# Shaping an antibody interface against KhpA

KhpA is a small bacterial RNA-binding protein.

Target sequence: MPELVRTIVQALADQPDAVAVTELDRGRMKVIQLKVSSEDLGRVIGRDGRVANAIRALLDAAPGHDRWKLEIVD

The site considered here covers a helical stretch of the target (S38 to I45), the charged loop after it (G46 to G49), the next helix and nearby strands, including the end of the chain at D74. The binder was an antibody Fv, numbered sequentially along each chain.

Starting design: VH: QVQLVQSGAEVQKPGASVKVSCKASGYTDHIYRINWVRQATGQGLEWMGWMNRNGDDTGYAQKFQGRVTLTRNTSISTAYMELTSLRSEDTAVYYCATQYLSDGSYTFAFDYWGQGTLVTVSS VL: DIQLTQSPSSLSASVGDSVTITCRASQGISYWLAWYQQRPGKVPEVLIYAADRLQSGVPSRFSGSGSGTDFTLTISSLQPEDVATYYCQKNYRRPYTFGQGTRLEIK

A model of the two together, with the target as the first chain:
Amino acid sequence: MPELVRTIVQALADQPDAVAVTELDRGRMKVIQLKVSSEDLGRVIGRDGRVANAIRALLDAAPGHDRWKLEIVD
Amino acid sequence: QVQLVQSGAEVQKPGASVKVSCKASGYTDHIYRINWVRQATGQGLEWMGWMNRNGDDTGYAQKFQGRVTLTRNTSISTAYMELTSLRSEDTAVYYCATQYLSDGSYTFAFDYWGQGTLVTVSS
Amino acid sequence: DIQLTQSPSSLSASVGDSVTITCRASQGISYWLAWYQQRPGKVPEVLIYAADRLQSGVPSRFSGSGSGTDFTLTISSLQPEDVATYYCQKNYRRPYTFGQGTRLEIK
Repeated sequence: MPELVRTIVQALADQPDAVAVTELDRGRMKVIQLKVSSEDLGRVIGRDGRVANAIRALLDAAPGHDRWKLEIVD
Repeated sequence: QVQLVQSGAEVQKPGASVKVSCKASGYTDHIYRINWVRQATGQGLEWMGWMNRNGDDTGYAQKFQGRVTLTRNTSISTAYMELTSLRSEDTAVYYCATQYLSDGSYTFAFDYWGQGTLVTVSS
Repeated sequence: DIQLTQSPSSLSASVGDSVTITCRASQGISYWLAWYQQRPGKVPEVLIYAADRLQSGVPSRFSGSGSGTDFTLTISSLQPEDVATYYCQKNYRRPYTFGQGTRLEIK
């Protein structure tokens, strides 16, 4: 799932090389920490969070028993 | 609630520099960026630049590129704006303002403003 | 750089009136526009973000609309405390340009 998020976000970004994805295990869930260039943050979040929430919806549909949470960090 | 408290008024001569401080207090965990905006007397608002929370990324308005430097001291939650090679046209009130990141949603608007710092440049 | 032009530069209206202020961007900025109120002697305060979203704590008589290049702030049922200068601002991807301002007075 982290590599799927990286691929999607890199496709949206003007600066794909600045995209960083880190996985953290928090027991009951796995966290994907996403960092992008400051100039790409609005595009990745989208109006009213619609882009970020679409990514969250994809993570919620992920196969297997892992629960995924997206965190967008600065 | 966030409060931004700025340093006091300054009087400078042409060619000098000024450094304005902006101390953040209250619920600061979600401050995304600190922005700097100036307003000459009877004039509109003019954006100068931003610094991110970590202090490792900045963006400057082209008009101020090379004359403005934004820095911060994280141990005292204070941001600084330094403007060099001052001219009489730089006489203005200088504001700091925050942008917040909330729930992974991001308004991009400037939510909280400092009280302003008058900088007067006179020969 | 993108320029924001507000219209009118100033206006005078009566308590209870509905007023409209426009902001035109020189290039498309999608919905990345905010509106600010600056009362005399006070600091600016945000009213509207993302073109049409009301900031928390702002009275519902303020509304925003538009996208792309043409944006509108509407104040319905004008109140005495609405005496201020109003600014639009582009606030995604630099520069974070402000419009020149619109001064509103109550007669």

All structures and outcomes here came from computer prediction, with nothing measured at the bench. Binder residues are marked heavy or light, and unmarked residues belong to the target.

## CDR-H2 and CDR-H3

Heavy F108Y reduced predicted binding relative to the starting design. The replacement added a hydroxyl to an aromatic ring in CDR-H3. Neither version had a reliable docked position, so contacts could not explain the difference.

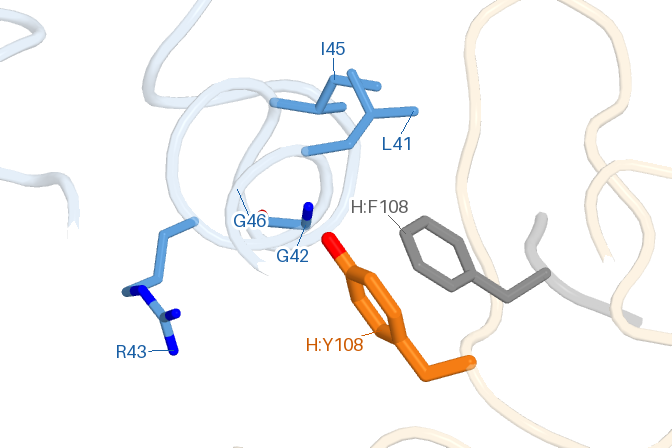
Heavy F108Y near target L41, G42 and I45, with the old side chain gray, the new one orange and target residues blue. The close-ups each come from a single predicted structure, whose polar contacts are dashed; the text goes by what most predictions agree on, which may be fewer bonds.

The heavy R53Y mutant was a stronger predicted binder than the start and became the current lead. Trading a flexible positive side chain for an aromatic one in CDR-H2 gave a complex that could be modelled with confidence. Heavy Y53 had no consistent contact of its own, so the benefit may have been indirect, perhaps through loop shape.

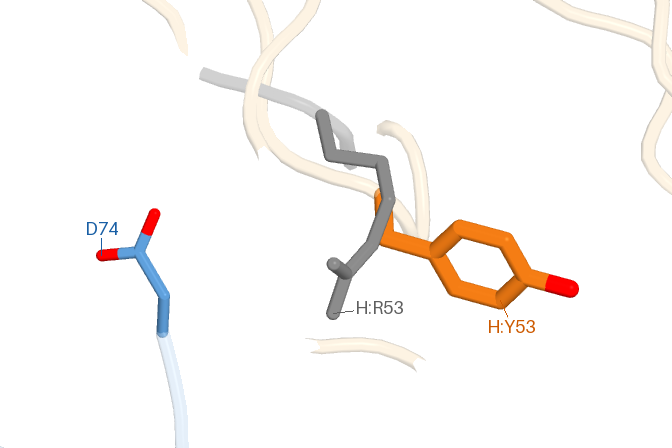
Heavy R53Y with target D74.

Heavy N52L + heavy Y106F decreased modelled affinity. In the current lead, heavy N52 grazed D74 and heavy Y106 rested against I45, whereas the mutant had no convincing placement. Both replacements removed hydrogen-bonding groups, and either could have been responsible.

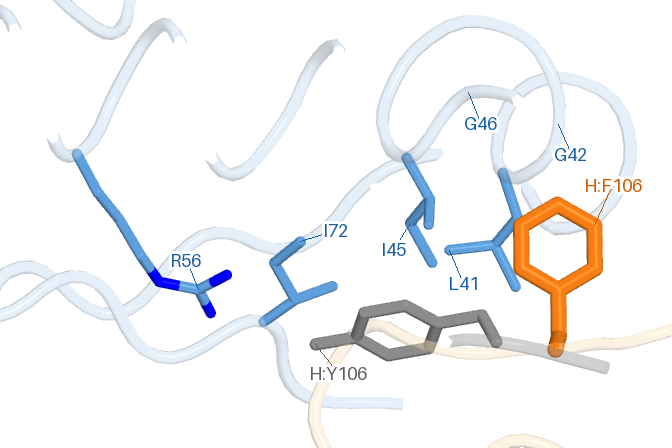
Heavy Y106F with target L41, G42, I45 and neighbors.

## CDR-L3 and the surrounding loops

With heavy R33Y + light Y92H, the prediction was impaired binding. Heavy R33 in CDR-H1 had formed a salt bridge with D74. Light Y92 in CDR-L3 had lain against E39 and G42 and hydrogen-bonded to the backbone of E39 and R43. Docking became uncertain, possibly because two separate attachment points were disturbed together.

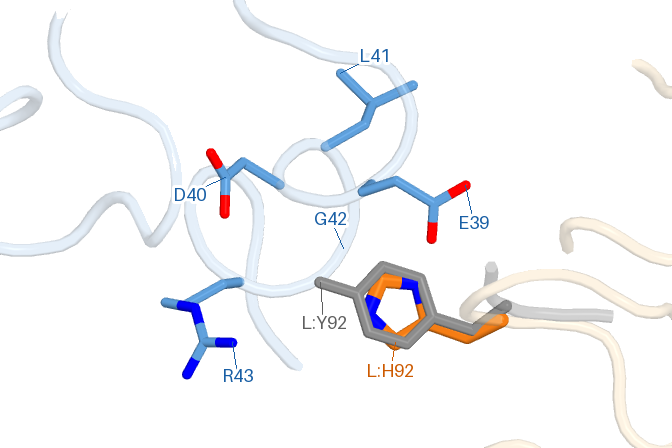
Light Y92H beside target E39 to R43.

Predicted affinity fell after heavy D29F + heavy Y53R + heavy F108M, and again no dependable complex emerged. Heavy D29 and heavy Y53 had no lasting contacts, but heavy F108 had covered L41, G42 and I45, a patch suited to a flat, nonpolar ring. Flexible methionine may have fitted it less well, though undoing the helpful heavy R53Y was also a likely cause.

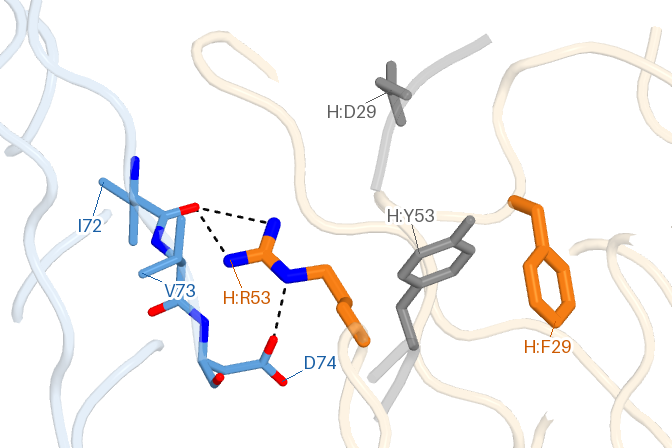
Heavy Y53R and heavy D29F with target I72, V73 and D74.

Light D52E + light Y92H + light R93I weakened computed binding and left the docking unresolved. Light D52 in CDR-L2 had paired with R47. Light R93 had formed salt bridges with D14 and D40 and contacted E39, despite the like charge of R43 nearby. Isoleucine cannot pair with those acids, which made it a plausible culprit, although the other two replacements could have contributed.

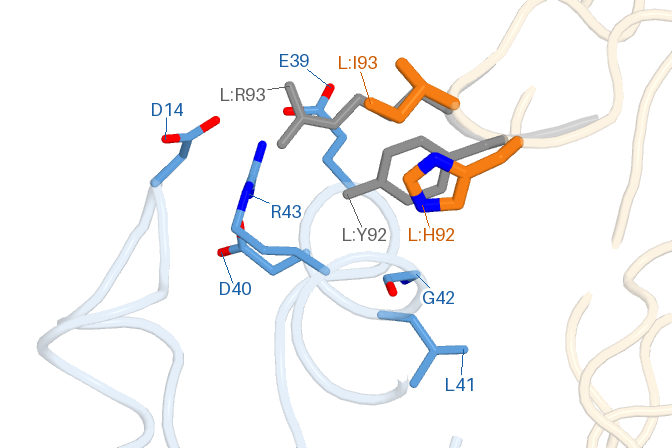
Light Y92H and light R93I with target D14 and E39 to R43.

The heavy D103L + light Y92H mutant was about level with the current lead in predicted binding and was not kept. Leucine gave up the CDR-H3 salt bridge to R56 and only brushed that residue. Light H92 stayed against G42 without the tyrosine's backbone hydrogen bonds. Those polar contacts seemed dispensable here, so the histidine alone probably did not explain the earlier setbacks.

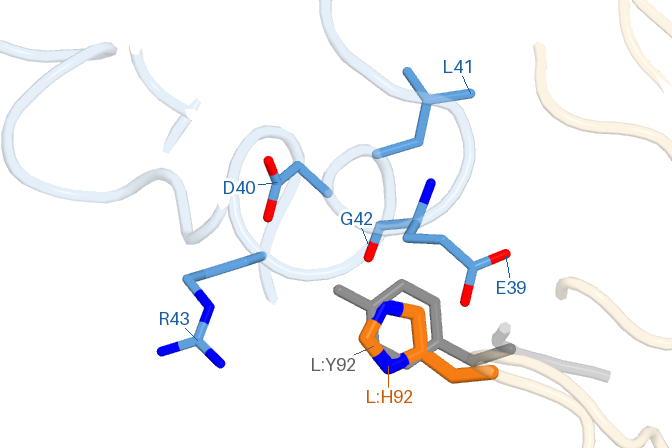
Light Y92H alongside target E39, G42 and R43.

Light D52E + light R94N left modelled affinity essentially unchanged, and the current lead stayed. Salt bridges from light D52 to R47 and light R94 to E39 both disappeared. Elsewhere, light Y92 gained a hydrogen bond to the G42 backbone, while heavy F108 lost contact with G42. Surface salt bridges compete with water, which may explain the tolerance.

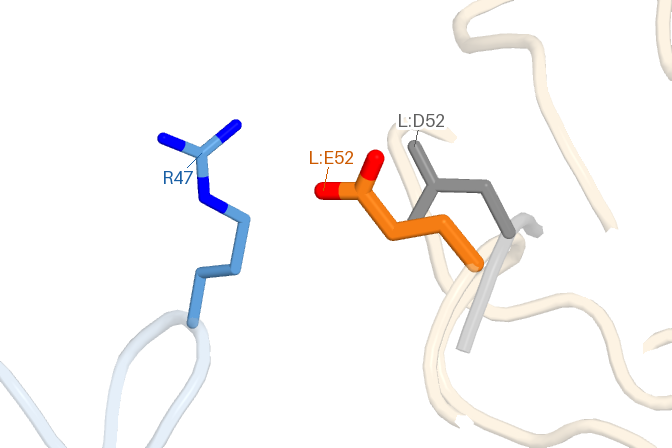
Light D52E with target R47.

## CDR-H3 and the nonpolar patch

The computed result of heavy Y106K + heavy F108I was poorer binding, with no well-defined complex. These two rings had both contacted I45, with heavy F108 also covering L41 and G42. Lysine brought charge toward nonpolar surface, and branched isoleucine lacked a flat face, so losing aromatic coverage was a reasonable explanation.

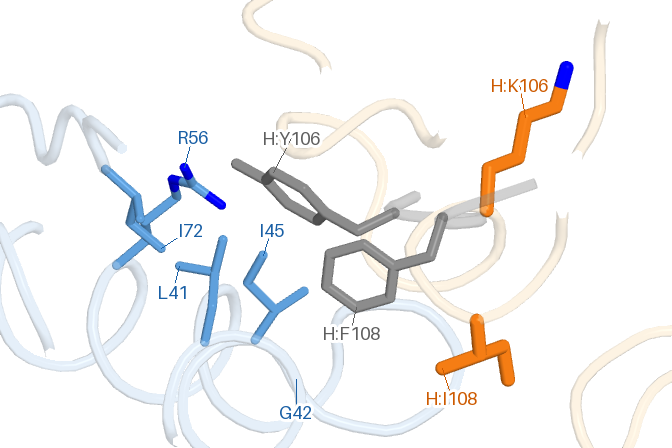
Heavy Y106K and heavy F108I with target L41, G42, I45 and neighbors.

Expected affinity rose with heavy L101F + heavy G104R, making this the current lead. Heavy L101 had scarcely reached L41, but the larger phenylalanine packed against L41, I45 and D74. Heavy R104 only skimmed the target's N53, where glycine had made no stable contact. Better filling of the nonpolar patch was the likelier cause, though neither replacement was tested alone.

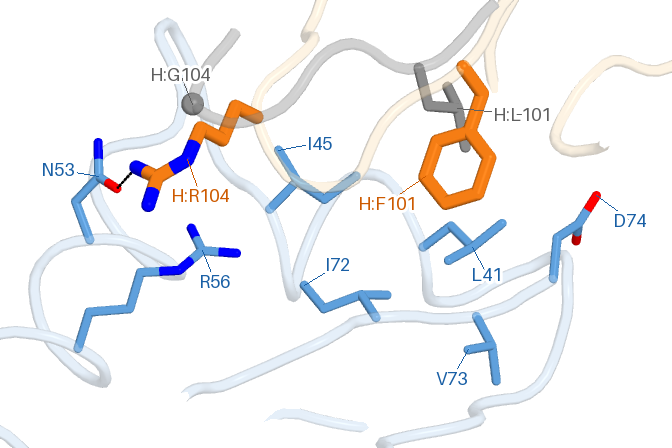
Heavy L101F and heavy G104R with target L41, I45, N53, D74 and neighbors.

## The CDR1 loops and their CDR3 neighbors

Light Y31D + light R93I lowered predicted binding. Light Y31 in CDR-L1 had packed against R47 and hydrogen-bonded to its backbone, and aspartate substituted a salt bridge. Light I93 only grazed E39, abandoning the arginine's bridges to D14 and D40 and its backbone hydrogen bond to E39. The new ion pair apparently did not make up for these losses.

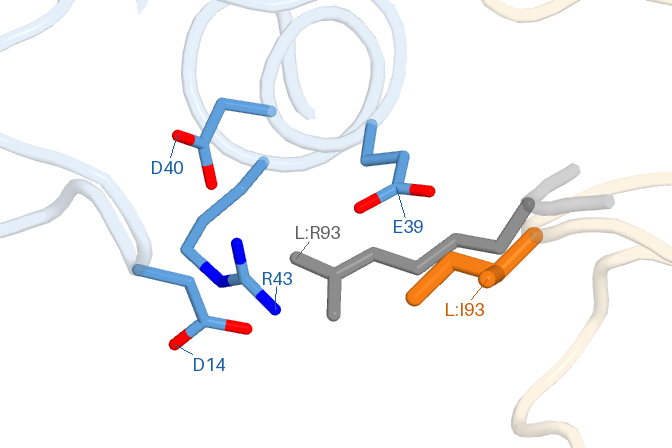
Light R93I with target D14, E39, D40 and R43.

The heavy R33L + light S30D + light Y92H mutant was modelled as a stronger binder and became the current lead. Heavy L33 exchanged the D74 salt bridge for packing against S38. Heavy N52 now hydrogen-bonded to D74, and heavy W50 met E39. Meanwhile heavy F101 left D74, and light R93 left E39. Light H92 made only glancing contacts, and light position 30 stayed out of contact. The compact leucine may have let CDR-H2 settle closer, but no single replacement could be credited.

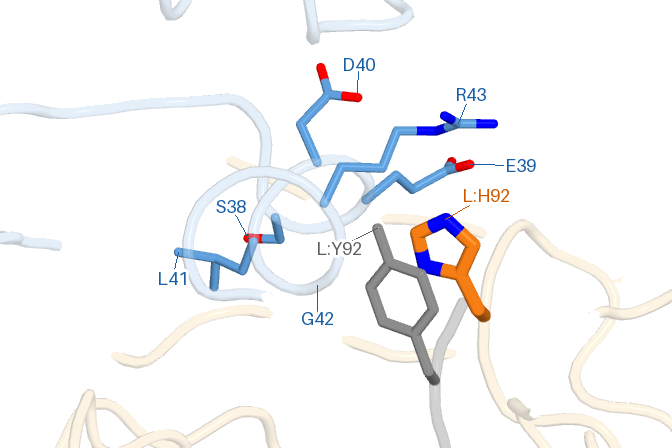
Light Y92H near target S38 to R43.

Heavy L33W + heavy F108I decreased computed affinity. Tryptophan left S38 to pack against L41 and hydrogen-bond to D74, while heavy I108 lost the ring's hold on L41 and G42. Heavy Y106, light H92 and light R94 gained contacts, but heavy I31 lost V73, heavy W50 lost E39, and heavy N54 lost a backbone hydrogen bond to D74. The bulky indole may have displaced its neighbors, or the missing phenylalanine may have mattered more.

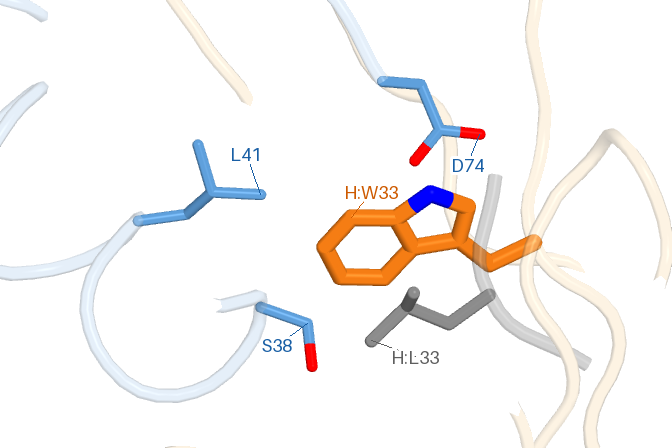
Heavy L33W with target S38, L41 and D74.

Heavy D29F + light Y96W brought a predicted enhancement and became the current lead. Light Y96 in CDR-L3 had made no regular contact, whereas the larger tryptophan reached E39. Heavy position 29 remained clear of the target. Heavy L33 also gained L41, heavy F101 regained D74, and heavy D103 met E71. In exchange, heavy I31 left V73, heavy F108 left L41, and light D52 lost its R47 bridge. The tryptophan offered the more direct explanation, though an indirect effect of heavy F29 was possible.

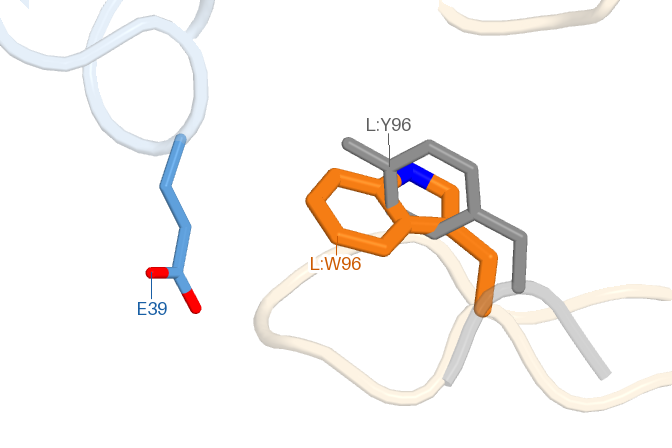
Light Y96W with target E39.

## Around the target's C-terminal strand

Modelled affinity increased following heavy N54S + heavy Q99I + light W32F, and all three were carried forward. Heavy S54 in CDR-H2 still hydrogen-bonded to D74 through both backbone and side chain, although it lost the asparagine's packing and its bond to the D74 backbone. Light F32 lay against G42 and R43 as tryptophan had, and heavy position 99 stayed out of contact. The bridge from light D52 to R47 returned. Smaller side chains may have eased the fit, but the contacts did not clearly explain the gain.

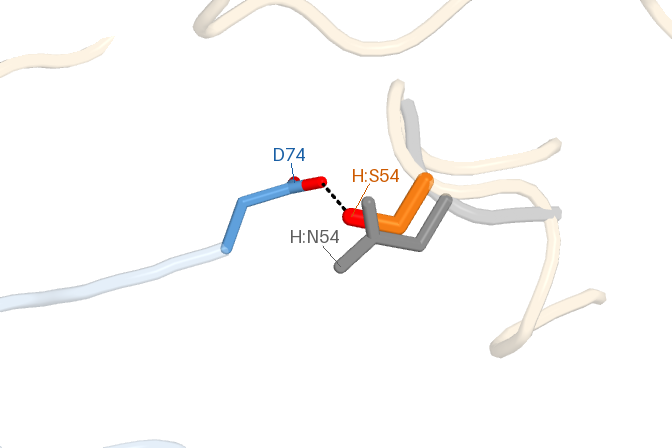
Heavy N54S with target D74.

Heavy S54L + heavy D103E reduced predicted binding. Leucine lost serine's hydrogen bonds to D74 and only brushed K35 and D74. Heavy E103 kept aspartate's contacts with R56, E71 and I72 and added a salt bridge to R56. Elsewhere, light Y31 gained a hydrogen bond to the R47 backbone, and heavy L33 lost L41. Putting a nonpolar side chain beside the D74 carboxylate was the more likely problem.

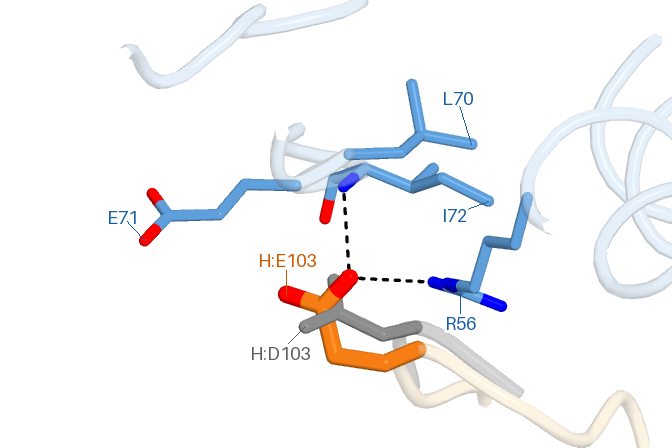
Heavy D103E with target R56, L70, E71 and I72.

## What KhpA asks of a binder

The best design overall combined heavy D29F + R33L + R53Y + N54S + Q99I + L101F + G104R with light S30D + W32F + Y92H + Y96W. Its interface was confidently modelled, and its predicted binding was far better than the start's.

Final design: VH: QVQLVQSGAEVQKPGASVKVSCKASGYTFHIYLINWVRQATGQGLEWMGWMNYSGDDTGYAQKFQGRVTLTRNTSISTAYMELTSLRSEDTAVYYCATIYFSDRSYTFAFDYWGQGTLVTVSS VL: DIQLTQSPSSLSASVGDSVTITCRASQGIDYFLAWYQQRPGKVPEVLIYAADRLQSGVPSRFSGSGSGTDFTLTISSLQPEDVATYYCQKNHRRPWTFGQGTRLEIK

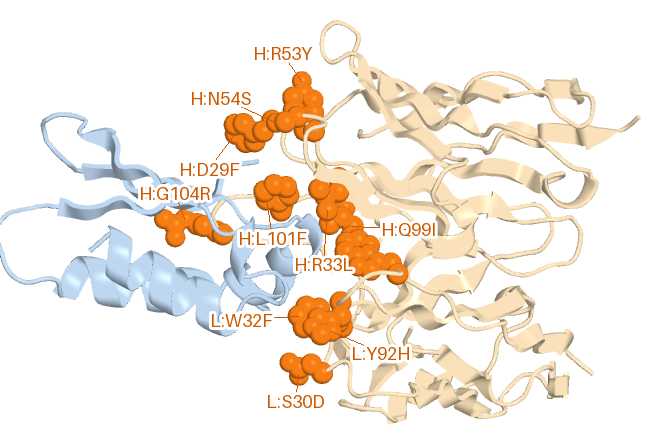
The whole final complex, with the target pale blue, the binder pale orange and side chains that differ from the start as orange spheres.

The predictions favored aromatic coverage of the target's L41, G42, I45 and G46, supplied by heavy F101, Y106 and F108, with light F32 against G42 and R43. At the edge, they favored compact heavy L33 on S38 and L41, and light W96 against E39. They also favored hydrogen-bond partners for D74, provided by heavy S54 and the backbone of heavy Y53, whose tyrosine was the only replacement to improve the prediction when tested alone.

Around the rim, the favored design kept light R93 facing acidic D14 and light Y31 against R47. Other salt bridges, including those to R47, E39 and R56, proved expendable in the mutants that removed them without a predicted loss.

The predictions argued against replacing heavy Y106 or F108, putting a large aromatic at heavy 33 or leucine at heavy 54, and removing the charge at light 93. Most of those replacements came with others, so these warnings remain inferences.